Q: What are the two proteins, and how does the starting design sit?

A: The target is an Immunity protein 45 domain-containing protein from Bacteroidota, possibly just one domain of it: MEQRSRLLDYKQDISRGCVFRCKAKYPYEEVVDFMVAESFDNGELRYVLYVISGYKAGSLLVRLPKDALSTNFGLNWKWVVENWNDWIYLDCGVEDVWVVEKSVPTLD

The binder is a nanobody, numbered sequentially rather than by an antibody scheme: QVQLVESGGALVQPGGSLRLSCAASGFSGNIAYMRWYRQAPGKEREWVAGMIIALDSISYEDSVKGRFTISRDDARNTVYLQMNSLKPEDTAVYYCNVINGGQYWGQGTQVTVSS

Modelled complex:
């Protein structure tokens, strides 16, 4: 069972490996997932989002600006909420986004 | 150098059509979003239409659906906005916008719909 919170309720740094789960526009997908990943440009940390669901899985959605970084690690939650429409996915309102934390793998 | 240059703005009568162009240069590879915004006098800039490149997704603001069409020509590195059935309320400066690691704006092109 996945652990998930509404993005608006998450209120903490969003670490790499977390997934933004979004309602998508019909007709392709009901849901689209974007995974938070690290990228290094000339030795500088940047965060990126990869599409990890559906036909487009594996595609780079966007490279986020340095302003998106937390002072600790990961994405700054407030920046993500405030900049969701401009930088991430306008087709899903920020109120309809979930954060899915990575789960512990298991081989039953 | 990254540059965005809009063209195609004009004075047109209600019901008419215009095609806006945005020539992009200095971009390569990883363009995330290509979008059109507009700003009418005394109003805030508003989103009109956009493409999400990774998803092959196109979206429109409700008031322009069915009248406006966004498209691009990869060979010319150009994005277009075909505007049909123009109304006086479409009068605005139209801006091209690109996300490619940073956010970039063109200078704008004036569209005026008036008798």
């Amino acid at each position: 069972m996945e652990q998930r919170s509404r993005l608006l309720d998450y209120k903490q740094d969003i670490s790499r490996g977390c997934v933004f789960r979004c309602k998508a526009k019909y007709p392709y997908e009901e849901v689209v997932d974007f995974m938070v990943a690290e990228s290094f440009d000339n030795g500088e940390l940047r965060y990126v989002l990869y599409v990890i669901s559906g036909y487009k899985a594996g595609s780079l959605l966007v490279r986020l600006p340095k302003d998106a970084l937390s002072t600790n690690f990961g994405l700054n939650w407030k920046w993500v909420v405030e900049n969701w429409n401009d930088w991430i996915y306008l087709d899903c309102g920020v109120e309809d986004v979930w954060v899915v934390e990575k789960s512990v793998p298991t081989l039953d | 150098q990254v540059q965005l240059v809009e063209s195609g703005g004009a004075l047109v009568q209600p019901g008419g059509s215009l095609r806006l162009s945005c020539a992009a240069s200095g971009f390569s590879g990883n363009i995330a979003y290509m979008r059109w915004y507009r700003q009418a006098p005394g109003k805030e800039r508003e989103w009109v239409a956009g493409m999400i490149i990774a998803l092959d997704s196109i979206s429109y603001e409700d008031s322009v659906k069915g009248r406006f069409t966004i498209s691009r020509d990869d060979a010319r590195n150009t994005v277009y906005l075909q505007m049909n059935s123009l109304k006086p309320e479409d009068t605005a400066v139209y801006y091209c916008n690109v996300i490619n690691g940073g956010q970039y704006w063109g200078q704008g092109t004036q569209v005026t719909v008036s008798s």

All structures and effects on binding here come from computation, not experiment. The binder's CDR1 lies across target L60, V62 and the helical D86, W87 and I88. CDR2 meets a hydrophobic patch of target F34, V51, L61 and Y89, with polar contacts to K56 and D91. CDR3 reaches target W87 and R46, and framework W47 rests on target L90. Each trial alters the incumbent, the best design so far.

Q: Binder Y33 touches target V62, W87 and I88, hydrogen-bonding to the backbone of the last two. Binder S59 hydrogen-bonds to target D91. Could Y33->L + S59->G boost binding?

A: No, predicted binding falls sharply, and the complex cannot be placed reliably. Losing an aromatic ring and both hydroxyls may be too much, though neither substitution can be blamed individually.

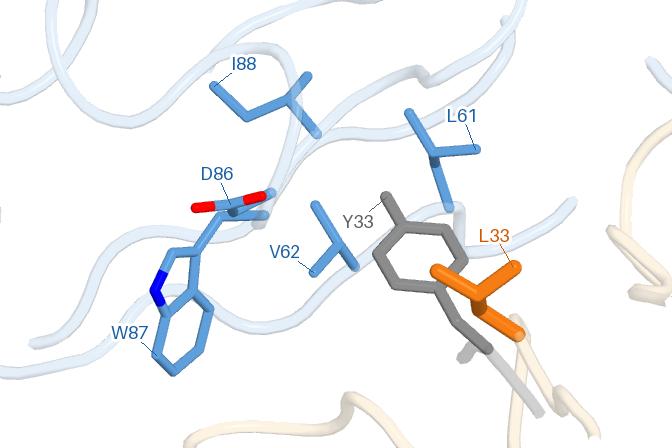
Y33->L near target V62, W87 and I88, with the old side chain gray, the new one orange and target residues blue. Only one of the repeated predictions is pictured each time, with dashes for its possible hydrogen bonds; the text follows the consensus of the predictions, so the two can differ.

Q: Binder A54 rests against target L61. How does A54->W look?

A: Poor: modelled binding deteriorates greatly, with no dependable pose. An indole probably cannot fit where a methyl group sat.

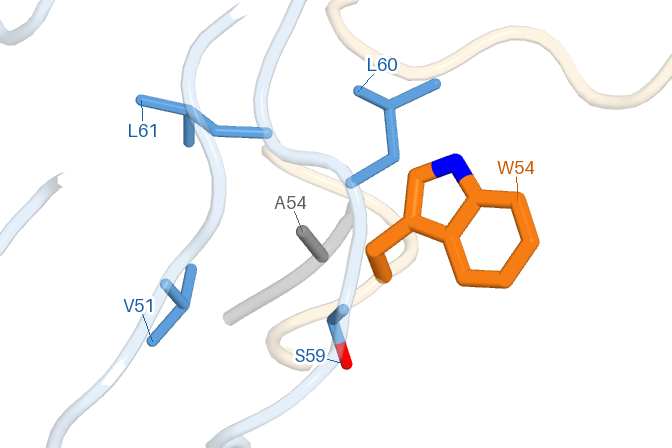
A54->W, overlaid on the earlier design's pose, near target V51, L60 and L61.

Q: Binder I52 touches target Y89, and binder L55 touches target F34, V51 and Y89. Is I52->W + L55->I affinity-enhancing, reducing or neutral?

A: Strongly affinity-reducing, by prediction. Binder W52 adds target L90, while I55 trades target F34 for Y28 and L61. The extra contacts do not explain the drop; the new shapes may fit this patch badly.

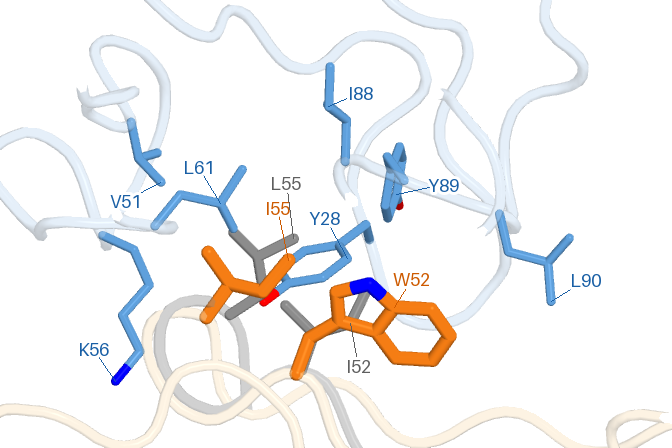
I52->W + L55->I beside target Y28, V51, L61, Y89 and L90.

Q: Binder R35 hydrogen-bonds to the backbone of target D86. Is R35->K expected to keep, gain or lose binding?

A: It is predicted to keep it, so the incumbent stays. Lysine makes the same bond, suggesting that another long, positive donor will serve. Binder Y37 and S59 gain hydrogen bonds to target D86 and K25 respectively, while binder Y33 loses its bond to target W87.

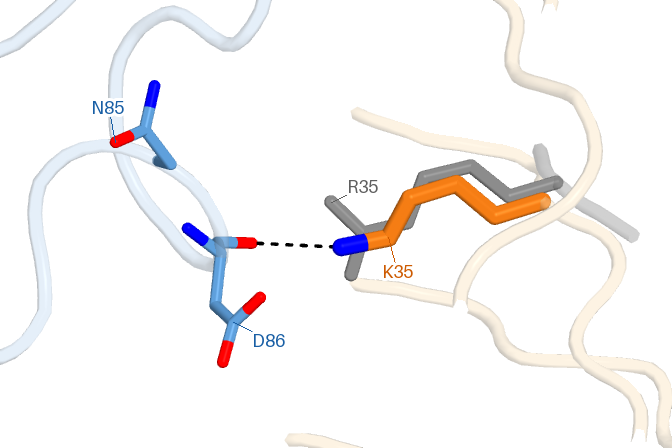
R35->K beside target N85 and D86.

Q: Binder Y33 covers target V62, W87 and I88, and the backbone of binder G101 bonds to target R46. Could Y33->S + G101->Y strengthen binding?

A: No, it is predicted to reduce binding. Binder Y101 reaches target S39, D41, R46, V48 and R63, but S33 holds nothing steadily, and binder A32, A54 and D56 lose contacts. The gains at the edge apparently cannot repay the losses at the centre.

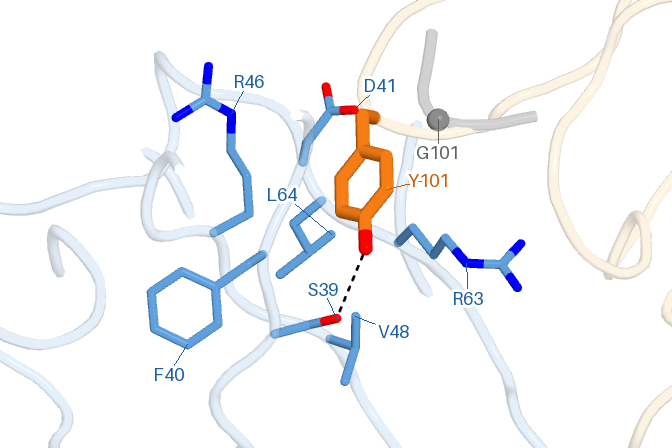
G101->Y among target S39, D41, R46, V48 and R63.

Q: Binder I52 leans on target Y89, and binder G102 grazes target W87. How does I52->N + G102->R look?

A: Very poor: predicted binding collapses and the pose becomes uncertain. A polar amide may suit the Y89 ring badly, but the bulky arginine could also be responsible.

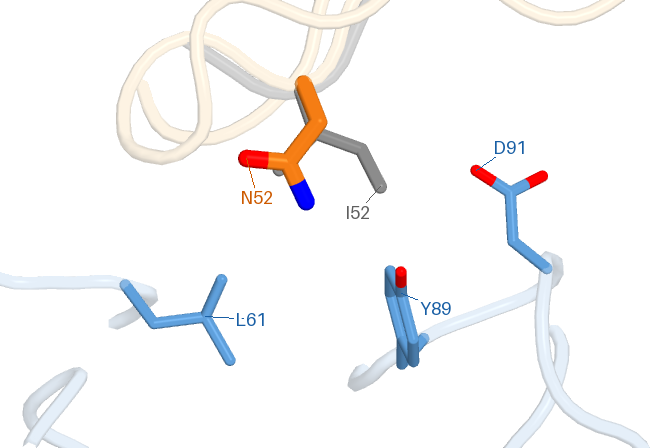
I52->N near target L61, Y89 and D91.

Q: Binder Q103 only brushes target W87. How would you categorise Q103->N?

A: Affinity-neutral in the model, and not retained. The shorter amide settles against target W87, evidently adding little.

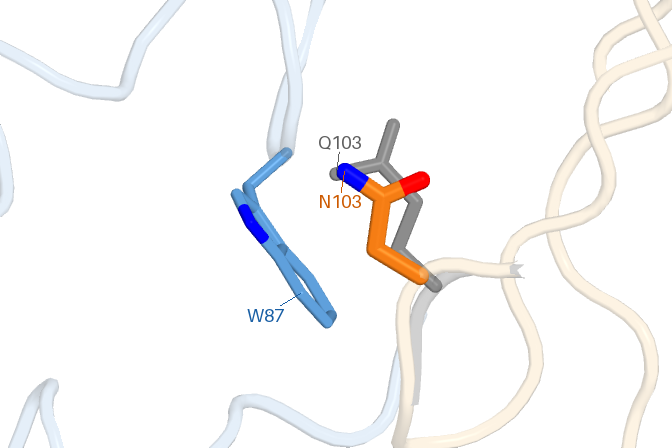
Q103->N beside target W87.

Q: Back at binder A54, against target L61, should A54->Y keep, gain or lose binding?

A: It is expected to lose a great deal, and no credible pose emerges. Together with the tryptophan result, this suggests too little room for a large ring.

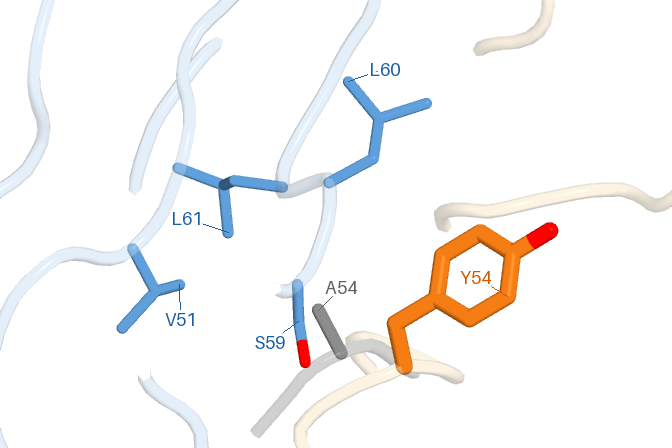
A54->Y near target V51, S59, L60 and L61.

Q: Binder D56 forms a salt bridge with target K56, and binder G101 has its backbone bond to target R46. Could D56->F + G101->V boost binding?

A: No, computed binding weakens. Binder F56 lies against target K56 and bonds through its backbone to target Y28, while V101 touches target R63. Both original polar links are gone. Since G101->Y also appeared in a weaker design, glycine may suit this loop, though neither trial isolates it.

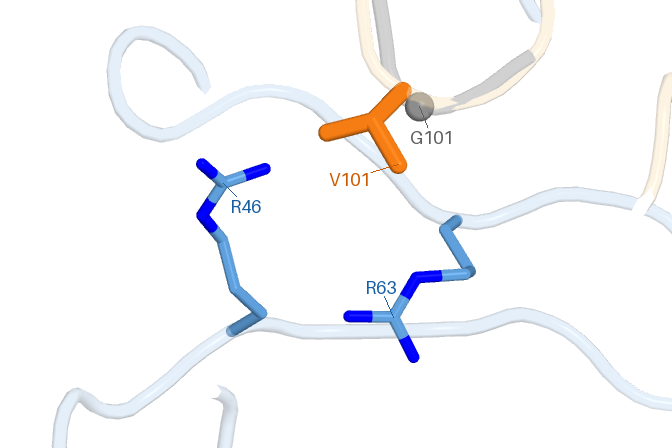
G101->V near target R46 and R63.

Q: Binder Y33 bonds to the backbone of target W87 and I88, and binder R35 to that of target D86. How does Y33->F + R35->Y look?

A: Poor; predicted binding deteriorates severely, leaving no trustworthy pose. The pair removes a hydroxyl and a positive donor facing the same helix, and their effects cannot be separated here.

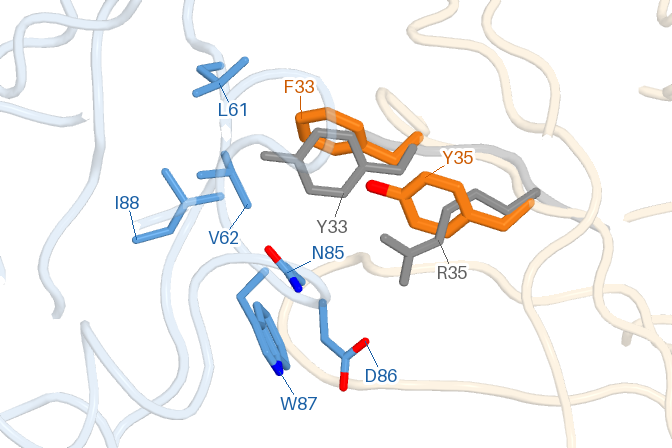
Y33->F + R35->Y, overlaid on the earlier design's pose, near target V62, D86, W87 and I88.

Q: Binder G102 skims target W87. Which category does G102->N fall into?

A: Affinity-enhancing, by prediction, and it becomes the incumbent. Binder N102 still only skims target W87, so contacts do not explain the gain. Asparagine might steady the loop.

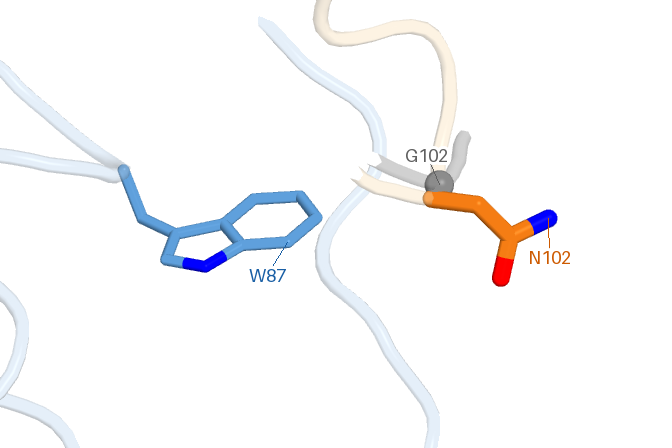
G102->N beside target W87.

Q: Binder R35 bonds to the target D86 backbone, and binder S59 to target D91. Is R35->N + S59->V expected to keep, gain or lose binding?

A: It is expected to lose binding. Binder N35 makes no lasting contact, probably being too short, and V59 touches target L90 and D91 without a hydrogen bond. A new bond from binder S57 to target Y28 apparently does not compensate.

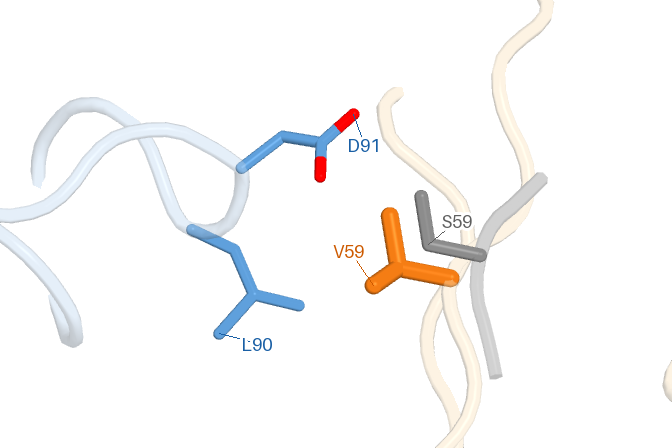
S59->V beside target L90 and D91.

Q: In this incumbent, binder N30 has no stable contact with the target. Could N30->S boost binding?

A: No, modelled binding stays about level, and N30 remains. Serine just brushes target L60, suggesting that neither small polar residue contributes much.

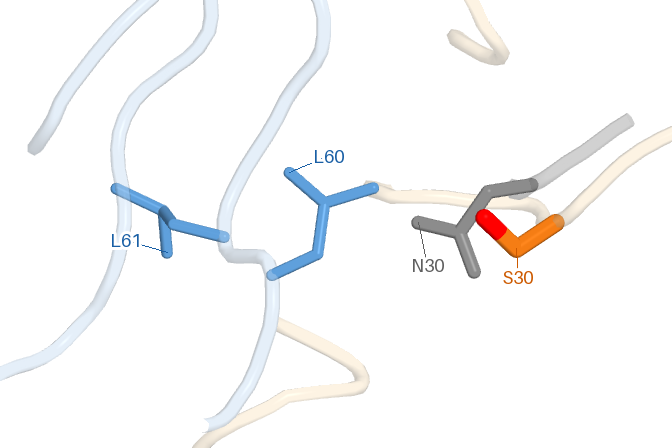
N30->S near target L60 and L61.

Q: Binder D56 still pairs with target K56. How does D56->A look?

A: Unremarkable, with predicted binding about unchanged, so D56 stays. Alanine forms no salt bridge and hardly reaches target K56. The bridge therefore seems dispensable, as exposed ion pairs often are when water competes for them.

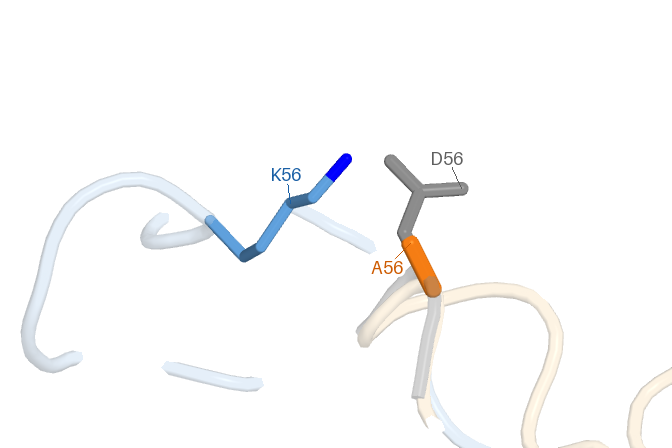
D56->A beside target K56.

Q: Binder R35 donates its hydrogen bond to the target D86 backbone. How would you categorise R35->M?

A: Severely affinity-reducing in the prediction, with no reliable placement. Methionine is long but lacks both charge and a side-chain donor. Since lysine was tolerated, this position probably needs that chemistry as well as reach.

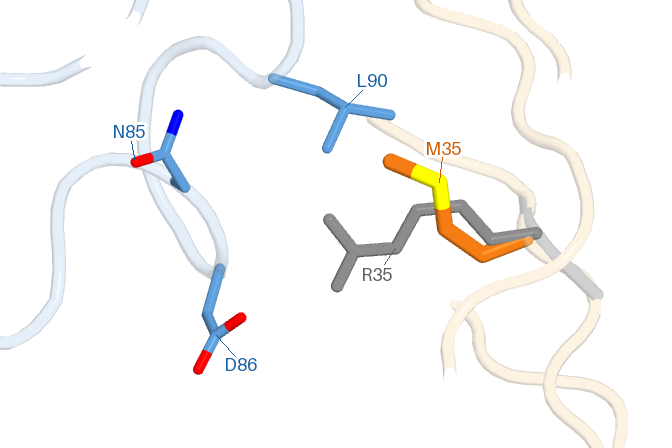
R35->M near target N85, D86 and L90.

Q: Binder Y33 touches target V62, W87 and I88 and makes backbone-directed hydrogen bonds, while binder S57 grazes target D91. Should Y33->F + S57->T keep, gain or lose binding?

A: It is predicted to gain binding, and becomes the incumbent, retaining G102->N. Binder F33 keeps all three neighbours without the hydrogen bonds, T57 lightly touches target Y28 and D91, and binder D56 loses its salt bridge. Neither substitution earns sole credit, but the ring seems to matter more than its hydroxyl. That also points to R35->Y as the likelier problem in the earlier pairing.

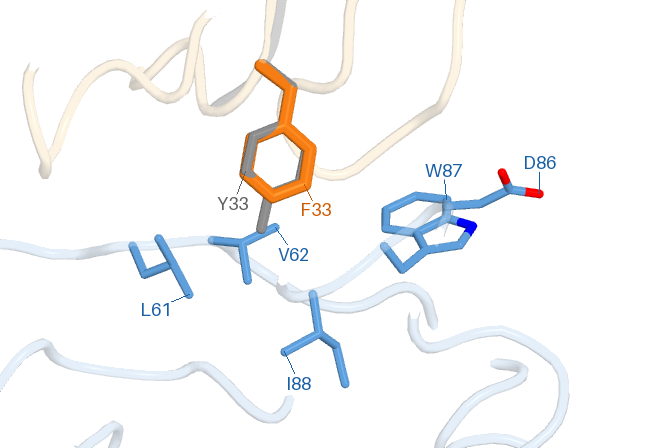
Y33->F beside target V62, D86, W87 and I88.

Q: Binder I52 sits against target Y89. Could I52->V boost binding?

A: No, binding is expected to stay about level, so I52 is kept. Valine preserves the contact, presumably because it is also hydrophobic and branched next to the backbone.

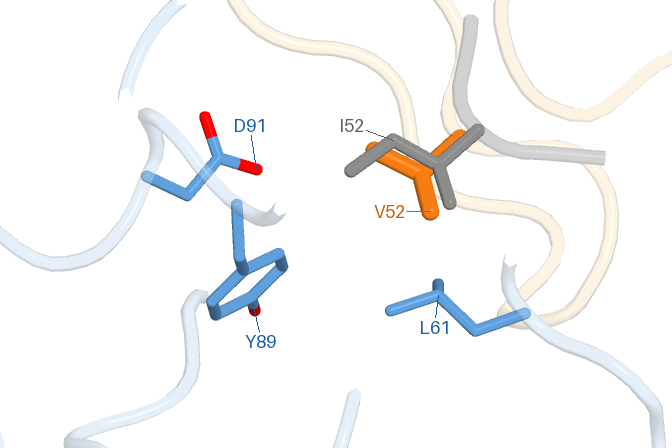
I52->V near target L61, Y89 and D91.

Q: Binder N30 now rests on target L60, and binder I52 on target Y89. How does N30->L + I52->L look?

A: Poor; modelled binding deteriorates, and the incumbent stands. Binder L30 adds target V62, L52 adds target L61, and the salt bridge to target K56 returns. However, binder F33 loses target V62 and binder Q103 loses target W87. Either leucine may be nudging its neighbours out of place.

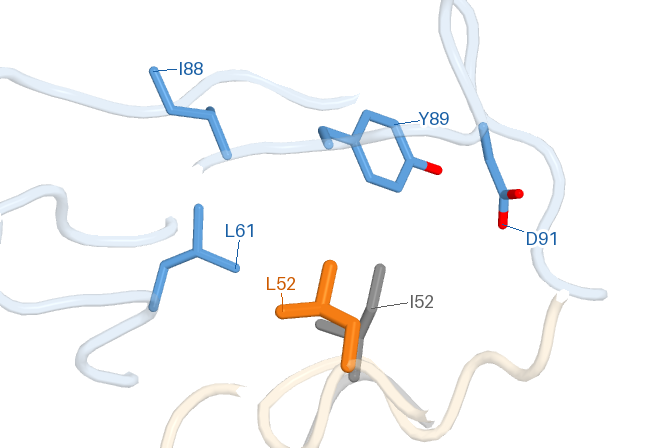
I52->L near target L61, I88, Y89 and D91.

Q: Which design is best overall?

A: The one carrying Y33->F + S57->T + G102->N: QVQLVESGGALVQPGGSLRLSCAASGFSGNIAFMRWYRQAPGKEREWVAGMIIALDTISYEDSVKGRFTISRDDARNTVYLQMNSLKPEDTAVYYCNVINGNQYWGQGTQVTVSS

It is predicted to bind better than the start, with moderate confidence in its interface.

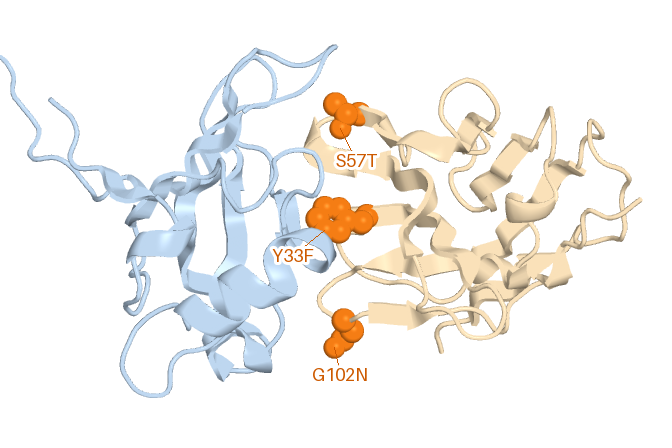
The final complex, with the target pale blue, the binder pale orange and side chains that differ from the start as orange spheres.

Q: What does this target want from a binder?

A: The predictions favor an aromatic ring at binder 33, over target V62, W87 and I88, and a long, positive donor at binder 35 for the target D86 backbone. In CDR2, they favor small A54 against target L61 and isoleucine or valine at 52 against target Y89, with L55 filling the hydrophobic patch around target F34 and V51.

Binder S59, bonded to target D91, and G101, bonded to target R46, look worth keeping, although neither was changed alone. Asparagine is favored at binder 102, and threonine at 57 in company with F33. Binder 30, 56 and 103 tolerate modest changes.

The predictions disfavor large rings at binder 54, uncharged replacements at 35, and combinations that remove the ring at 33. Extra contacts are no guarantee: several designs gain them while losing predicted binding.